# Fitting a helical minibinder to a DUF642 protein

A phenylalanine sits on a strand of our target, an aromatic ring in a patch otherwise made largely of loops and small or charged side chains. The target is a DUF642 domain-containing protein from Aquabacterium sp., and the starting design was a helical minibinder of 74 residues.

Target sequence: MKFRALLLAALLGSTAAQAATELVTNGSFETSSVASGSFASVSSLAGWTIAGKKSTVELRNDLVGAAESGAVFAELDSSKNTTISQRLNTVVGETYTLSFWYASRPGVLGNSLGLQWLVGSESGTVDTYSGTLAKQVINATADNIWVNFTTSFVATSTSTALSFAGLGKSDGLGTSLDNISVTQTSVPEPTSISMLLAGLVAMGLMSRRKPR

Starting binder: MEEIEKLLNEEFLEFLLKNPLAQNIFIRILPNFLTEEEMEKIVEKLLKEIKSEKYKNFIEFILKEFKKIKKGEQ

Structure prediction before any mutation:
């Protein structure tokens, strides 16, 4: 009795503990030292490959808004087609969740904003505007308003591409990016754990029904 | 030109640092009054006069943003 309860508790504990291994290196951009109220244009960024025409990434700290996570956040220059990318070590067939935060730059028209994301074979855009909104200031506040984007994907390779590129009008003003994360999706396993527990209970009940 | 040069003192720079909307409006309007060459001359002079690394960094930021906007106009 007590051994089987401990076994069940261990199984429940171990499945709960399997959440949240972070695959993204330097997703919060905090490995770069940028003083408060300052910016830096970097041609190398730990964990990331920078591509584009003479490409740099603009990192800011409490300059045109505050970061979502930590002190430093990034803006990608669409006029130089700036792209940051890295390869993630994934397991084929497993499900992952991409999460990142973006913010419309304060005082910027909708047509200057936009961010393309790509993970594996999935891609999309955020912070893109058309029609009336393209000609309006999207964030009329004095600070960043961070919005979380999440999506799930199934890995088709052991090396999964992750990339972000700036979109919008070629004026060099754009959407800010911070706190990028890819973790294996911890499906709450109540169904799988329930089936395991049901199987263990069924085996216990069958044992109790032994003929005397 | 001289009016903008006088405006870019440490007090105004601090105001812009603390007020991102004012900062963005100022930076976006500035190219309507200056050529890139004029702006570069102003920044060169200010970098010689200003001692604070914070304000020097911010002036360089303003010049970078100015150039982005001028490039986009072409």
């Amino acid at each position: 009795m007590k051994f089987r309860a401990l076994l069940l508790a261990a199984l429940l504990g171990s499945t709960a503990a399997q959440a949240a291994t972070e695959l993204v290196t330097n997703g919060s951009f905090e490995t770069s030292s940028v003083a408060s109220g300052s910016f830096a244009s970097v041609s190398s960024l730990a964990g990331w490959t920078i591509a584009g025409k003479k490409s740099t990434v603009e990192l800011r700290n409490d300059l045109v808004g505050a970061a979502e996570s930590g002190a430093v956040f990034a803006e990608l220059d669409s006029s130089k087609n700036t792209t940051i990318s890295q390869r993630l070590n994934t397991v084929v067939g497993e499900t992952y969740t991409l999460s990142f935060w973006y913010a419309s730059r304060p005082g910027v028209l909708g047509n200057s904003l936009g961010l393309q994301w790509l993970v594996g074979s999935e891609s999309g855009t955020v912070d893109t505007y058309s029609g009336t909104l393209a000609k309006q200031v999207i964030n009329a506040t004095a600070d960043n308003i961070w919005v979380n984007f999440t999506t799930s994907f199934v890995a088709t390779s052991t090396s999964t591409a992750l990339s972000f590129a700036g979109l919008g009008k070629s004026d060099g003003l754009g959407t800010s990016l911070d706190n990028i994360s890819v973790t294996q999706t911890s499906v709450p396993e109540p169904t799988s754990i329930s089936m395991l527990l049901a199987g263990l209970v069924a085996m216990g009940l069958m044992s109790r029904r032994k003929p005397r | 030109m001289e009016e903008i040069e006088k405006l870019l003192n440490e007090e105004f720079l601090e105001f812009l640092l603390k007020n991102p909307l004012a900062q963005n409006i100022f930076i976006r309007i500035l190219p309507n009054f200056l050529t890139e060459e004029e702006m570069e001359k102003i920044v060169e002079k200010l970098l010689k006069e200003i001692k604070s690394e914070k304000y020097k960094n911010f002036i360089e930021f303003i010049l970078k943003e100015f150039k982005k906007i001028k490039k986009g106009e072409q």

Every structure and every effect on binding here came from a prediction model, so take them as plausible guesses rather than measurements. A script chose the edits, always in the binder, and each trial was compared with the current lead, the best design up to then. We begin with a design that the model could not place reliably on the target.

## Trial 1: F58Q and E65I

F58Q and E65I made the design less likely to bind, by the model. One helix traded an aromatic ring for an amide and a charge for a hydrocarbon. Neither version had a dependable placement, so contacts offered no explanation.

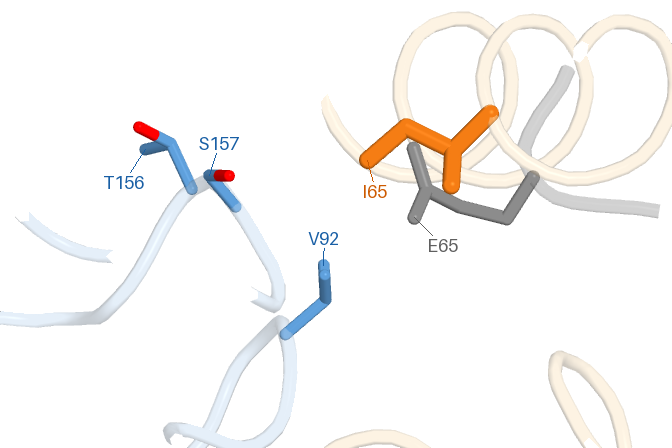
E65I near target V92, T156 and S157, with the old binder laid onto the new pose; old side chains are gray, new ones orange and target residues blue. Throughout, dashed lines are the polar contacts of just the one model drawn; the text follows the consensus of the predictions, so the two can differ.

## Trial 2: P20G and Q23S

With P20G and Q23S, the predicted chance of binding fell. Both edits shrank side chains early in the third helix, and the binder's position remained uncertain.

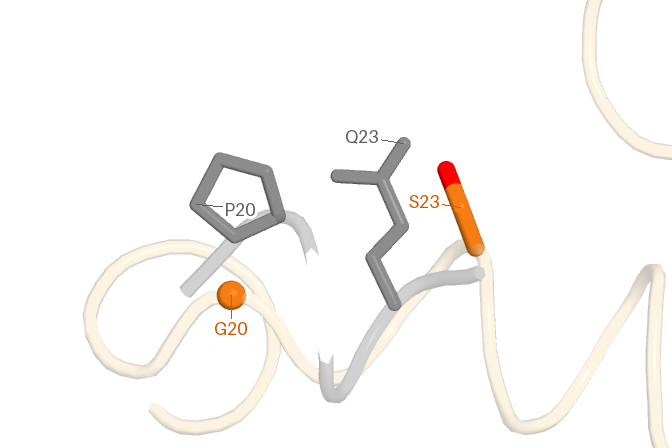
P20G and Q23S, with the old binder laid onto the new pose and no target residue close enough to draw.

## Trial 3: P20G and R28L

P20G paired with R28L also left binding less likely, by the model. Leucine removed a positive charge farther along that helix, but there was no trustworthy interface to interpret.

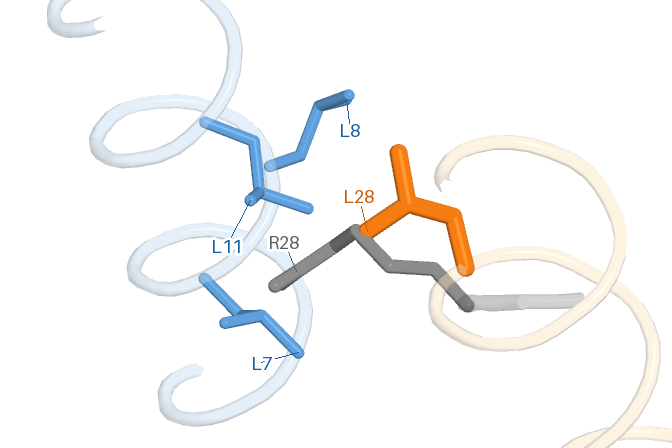
R28L near target L7, L8 and L11, with the old binder laid onto the new pose.

## Trial 4: L21V and E65N

The model judged L21V with E65N less likely to bind. A hydrophobic side chain became shorter and an acid became neutral, and the placement stayed unresolved.

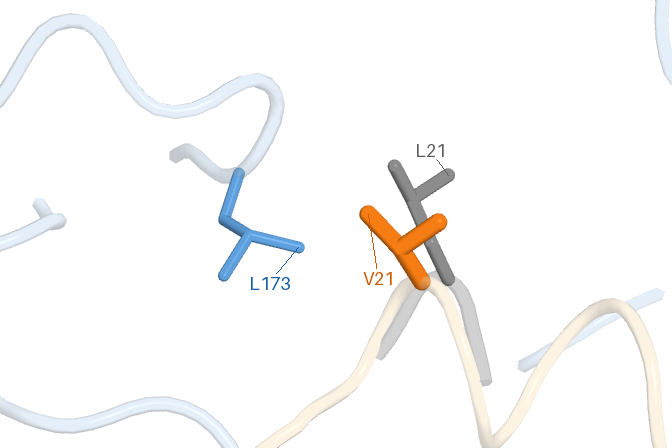
L21V near target L173, with the old binder laid onto the new pose.

## Trial 5: K64L, E65W and K68Y

K64L, E65W and K68Y lowered the modelled likelihood of binding. Three charges on the last helix gave way to bulky, largely hydrophobic groups without settling the binder anywhere. The starting design remained the current lead.

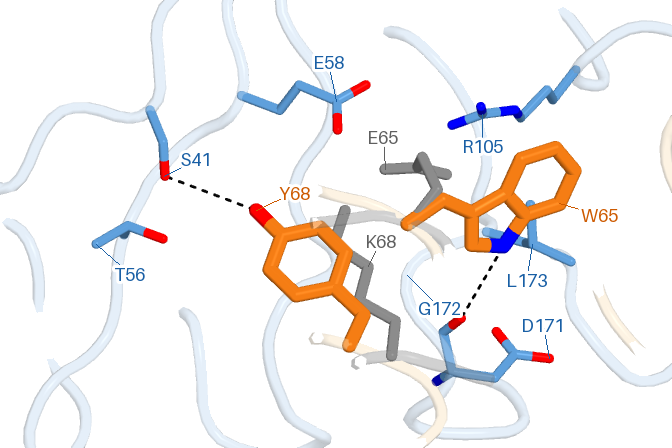
K68Y and E65W among target residues including E58, R105 and L173.

## Trial 6: P20G, Q23A and G72Y

P20G, Q23A and G72Y made the design far more likely to bind, by the model. Now we had an interface to read. The binder's G20 formed a backbone-to-backbone hydrogen bond with the target's A142, while its A23 just grazed the target's V64. Near the end of the last helix, Y72 hydrogen-bonded to the target's S79 and lay against S79, D171 and G172.

Proline is rigid and lacks a backbone NH, so glycine may have allowed a closer approach to that loop. Tyrosine offered a ring and a hydroxyl where there had been no side chain. But P20G had not sufficed in two earlier pairings, and no edit was isolated here. All three went into the current lead.

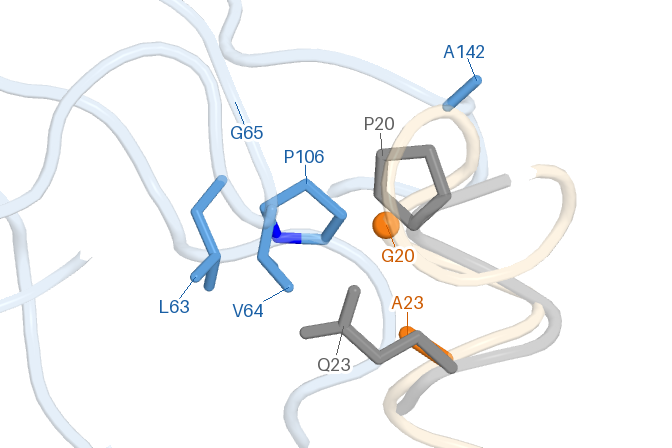
P20G and Q23A beside target L63, V64, G65, P106 and A142.

## Trial 7: L21E, N57A and F61Y

After L21E, N57A and F61Y, binding was far less likely, by the model, and the reliable placement vanished. Consider what the binder had been using. L21 rested on the target's A140 and made a backbone hydrogen bond with T141. N57 hydrogen-bonded to the backbone of the target's F39, our opening phenylalanine. F61 nestled against the target's F39, R60, L63 and V64. Adding polar groups at two nonpolar contacts while removing a hydrogen-bonding amide gave several plausible causes.

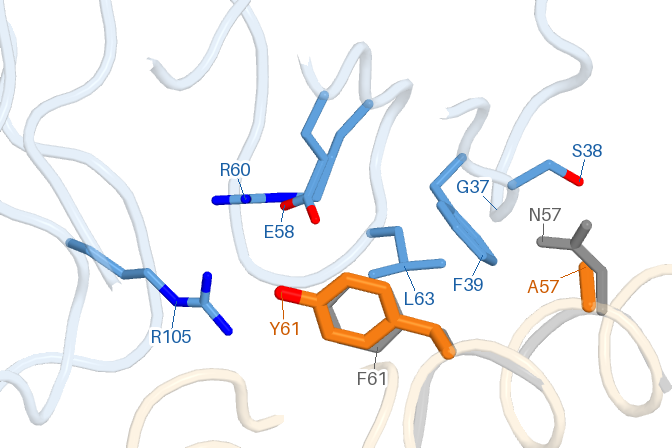
F61Y and N57A near target S38, F39, R60 and L63, with the variant laid onto the earlier design's pose.

## Trial 8: N24S and K64F

N24S with K64F was more likely to bind, by the model. The binder's N24 had simply touched the target's G107. Serine kept that contact and added hydrogen bonds to the target's R105 and the backbone of P106, suggesting that a short polar group suited this loop.

At binder position 64, phenylalanine gave up lysine's salt bridge with the target's E58 and lay against F39 and S41. Elsewhere, the binder's R28 reached the target's L173, while its L17 and K54 lost contacts around G37 and V64. Both edits were carried forward, their separate contributions unknown.

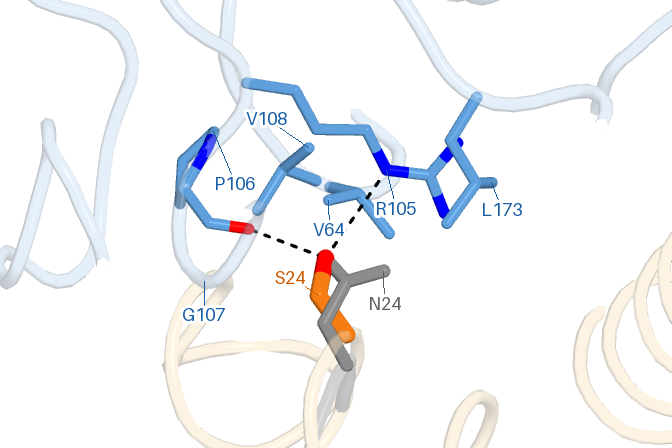
N24S beside target R105, P106, G107 and V108.

## Trial 9: N19A and E65M

The model found binding far less likely with N19A and E65M, and could no longer place the binder securely. The binder's N19, in a loop, had touched the target's A142. Its E65 had formed a salt bridge with the target's R105, despite lying near the like-charged E58. Methionine could not make that bridge, which may have mattered, although the loop changed too.

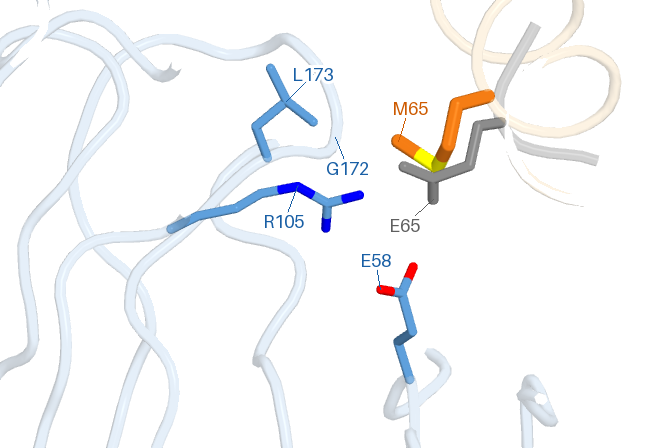
E65M near target E58, R105, G172 and L173.

## Trial 10: N19I, R28S and F64N

N19I, R28S and F64N sharply reduced the predicted chance of binding and left the placement uncertain. The binder's R28 had hydrogen-bonded to the backbone of the target's G107 and touched L173, a reach that serine probably could not match. The other edits altered the residues facing the target's A142 and F39, so no single cause stood out.

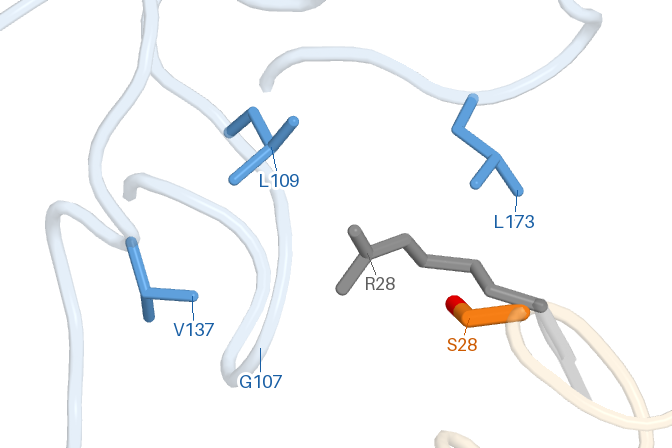
R28S near target G107, L109, V137 and L173, with the variant laid onto the earlier design's pose.

## Trial 11: G20V, A23R and F61V

Given G20V, A23R and F61V, the design became far less likely to bind, by the model. This time it adopted a different pose. Binder position 20 left the target's A142 for D62, G65 and A66, and the new R23 hydrogen-bonded to the backbone of the target's D62. V61 still touched the target's F39 and L63 but missed R60 and V64. Perhaps two enlarged side chains crowded the original fit while valine underfilled the ring's space.

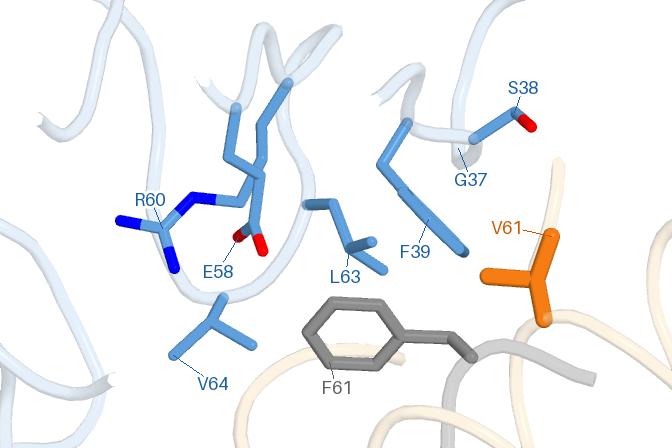
F61V among target residues including S38, F39, R60, L63 and V64.

## Trial 12: N9D and F64R

N9D and F64R brought a large drop in the modelled likelihood of binding. Yet the binder's R64 looked well connected: it touched the target's F39, hydrogen-bonded to S41 and T56, and formed a salt bridge with E58. Position 9 had no lasting target contact before or after. The binder did lose its links from S24 to the target's R105 and from R28 to L173, but the contacts did not clearly explain so large a drop.

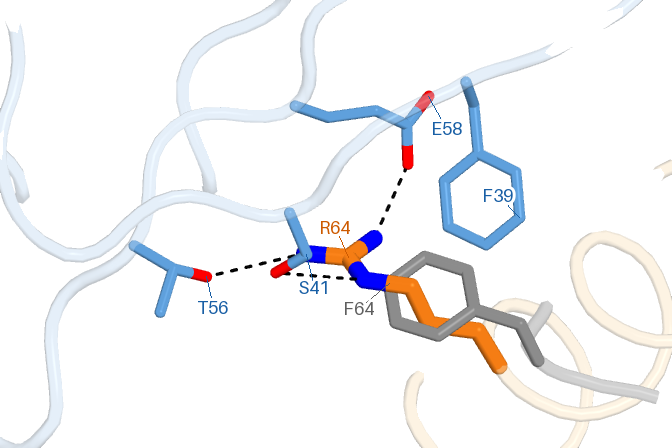
F64R beside target F39, S41, T56 and E58.

## Trial 13: E65R and K68H

Binding was far less likely with E65R and K68H, by the model, and no dependable pose survived. The binder's E65 and K68 had formed salt bridges with the target's R105 and E58, respectively, and K68 also hydrogen-bonded to the backbone of G172. Arginine put a positive charge where R105 had found a negative one, while histidine is shorter than lysine and mostly neutral. Either could have upset this arrangement.

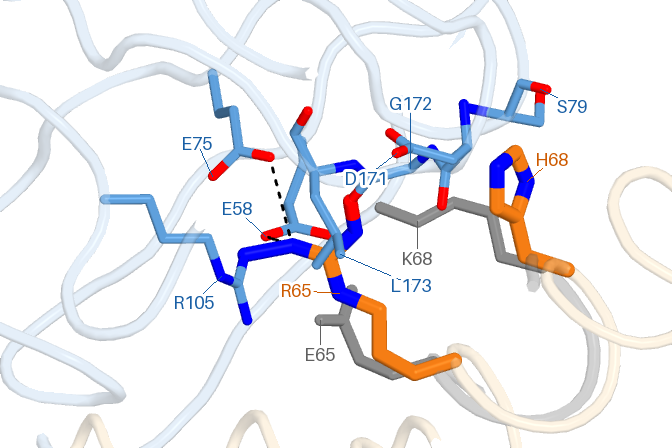
E65R and K68H near target residues including E58, R105, D171 and G172.

## Trial 14: N19A and F61R

The model rated N19A with F61R far less likely to bind, again without a secure placement. Arginine introduced a charge where the binder's ring had met the target's F39, L63 and V64, next to the already positive R60. That looked like a poor match, though N19A also trimmed the side chain facing the target's A142.

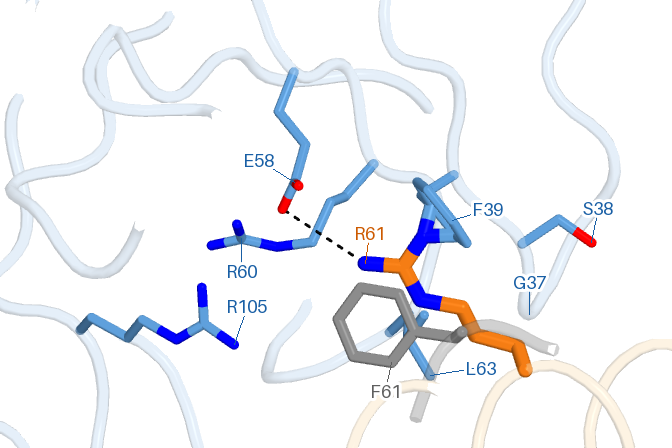
F61R near target residues including F39, R60, L63 and R105.

## Trial 15: P31V and F64K

P31V and F64K made binding more likely, by the model. The restored K64 kept contact with the target's F39 and regained the salt bridge with E58. The binder's L17 again touched the target's G37 and made its backbone hydrogen bond with V64, and it also met L63. Meanwhile, the binder's K68 lost its bridge to E58.

The binder's S24 and R28 lost the same contacts as in trial 12, so those losses alone did not decide the outcome. Position 31 had no persistent target contact, but removing a proline from the helix may have helped indirectly. Both edits joined the current lead, and neither could be credited alone.

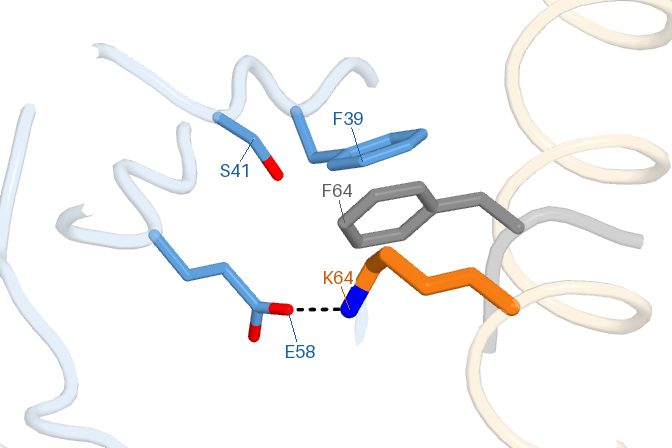
F64K beside target F39, S41 and E58.

## Trial 16: A23D, S24R and F61Y

With A23D, S24R and F61Y, the design was far less likely to bind, by the model, and its position became uncertain. Charged groups replaced the small binder residues facing the target's V64, P106 and G107, where room was probably limited. Tyrosine again added a hydroxyl to the ring that had sat in the largely hydrophobic patch beside the target's F39.

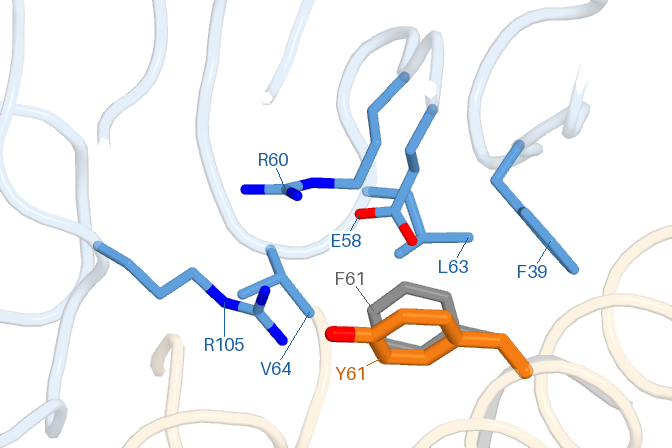
F61Y near target residues including F39, R60, L63 and V64, with the variant laid onto the earlier design's pose.

## Trial 17: L21K and N57K

L21K and N57K left the design far less likely to bind in the prediction, with no reliable pose. Lysines replaced the leucine resting on the target's A140 and the asparagine bonded to its F39 backbone. Both charges had now accompanied a steep fall at position 21, consistent with a nonpolar preference, although position 57 changed each time as well.

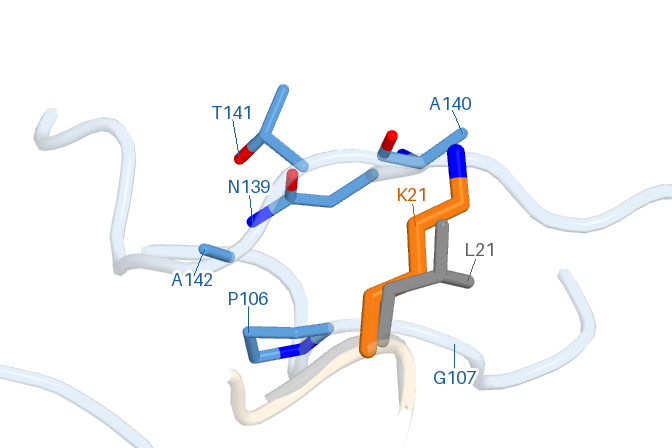
L21K near target residues including A140, T141 and A142, with the variant laid onto the earlier design's pose.

## What the predictions favor

The best design came from trial 15. It carried P20G, Q23A, N24S, P31V and G72Y, with position 64 back to lysine. By the model, it was far more likely to bind than the start, and its interface was predicted with confidence.

Final binder: MEEIEKLLNEEFLEFLLKNGLAASIFIRILVNFLTEEEMEKIVEKLLKEIKSEKYKNFIEFILKEFKKIKKYEQ

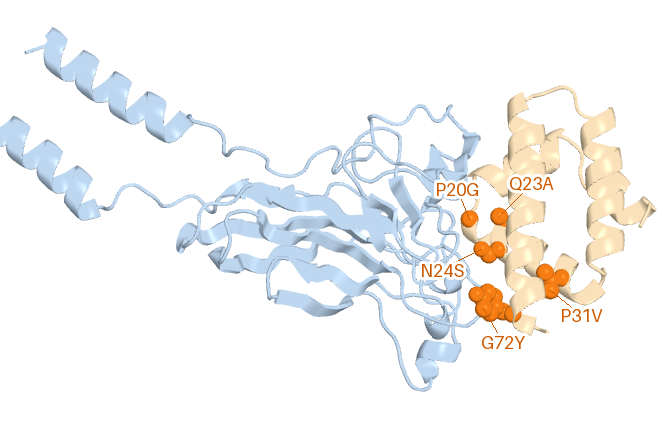
The whole final complex, with the target in pale blue, the binder in pale orange and side chains that differ from the start as orange spheres.

Because edits always came in groups, these preferences are inferences. Around the target's F39, L63 and V64, the predictions favor hydrophobic cover from binder F61, supported by L17 and F58, with N57 bonding to the F39 backbone. Along the target's A140 to A142, they favor binder N19, a tiny G20 and a nonpolar L21, the last two making backbone hydrogen bonds. Small residues at binder positions 23 and 24 suit the neighboring loops.

On the last helix, the predictions favor K64 facing the target's E58, E65 facing R105, K68 reaching the G172 backbone and Y72 reaching S79. They argue against bulk at binder positions 20, 23 and 24, charge at 21, loss of the acid at 65, and a smaller or more polar side chain in place of F61.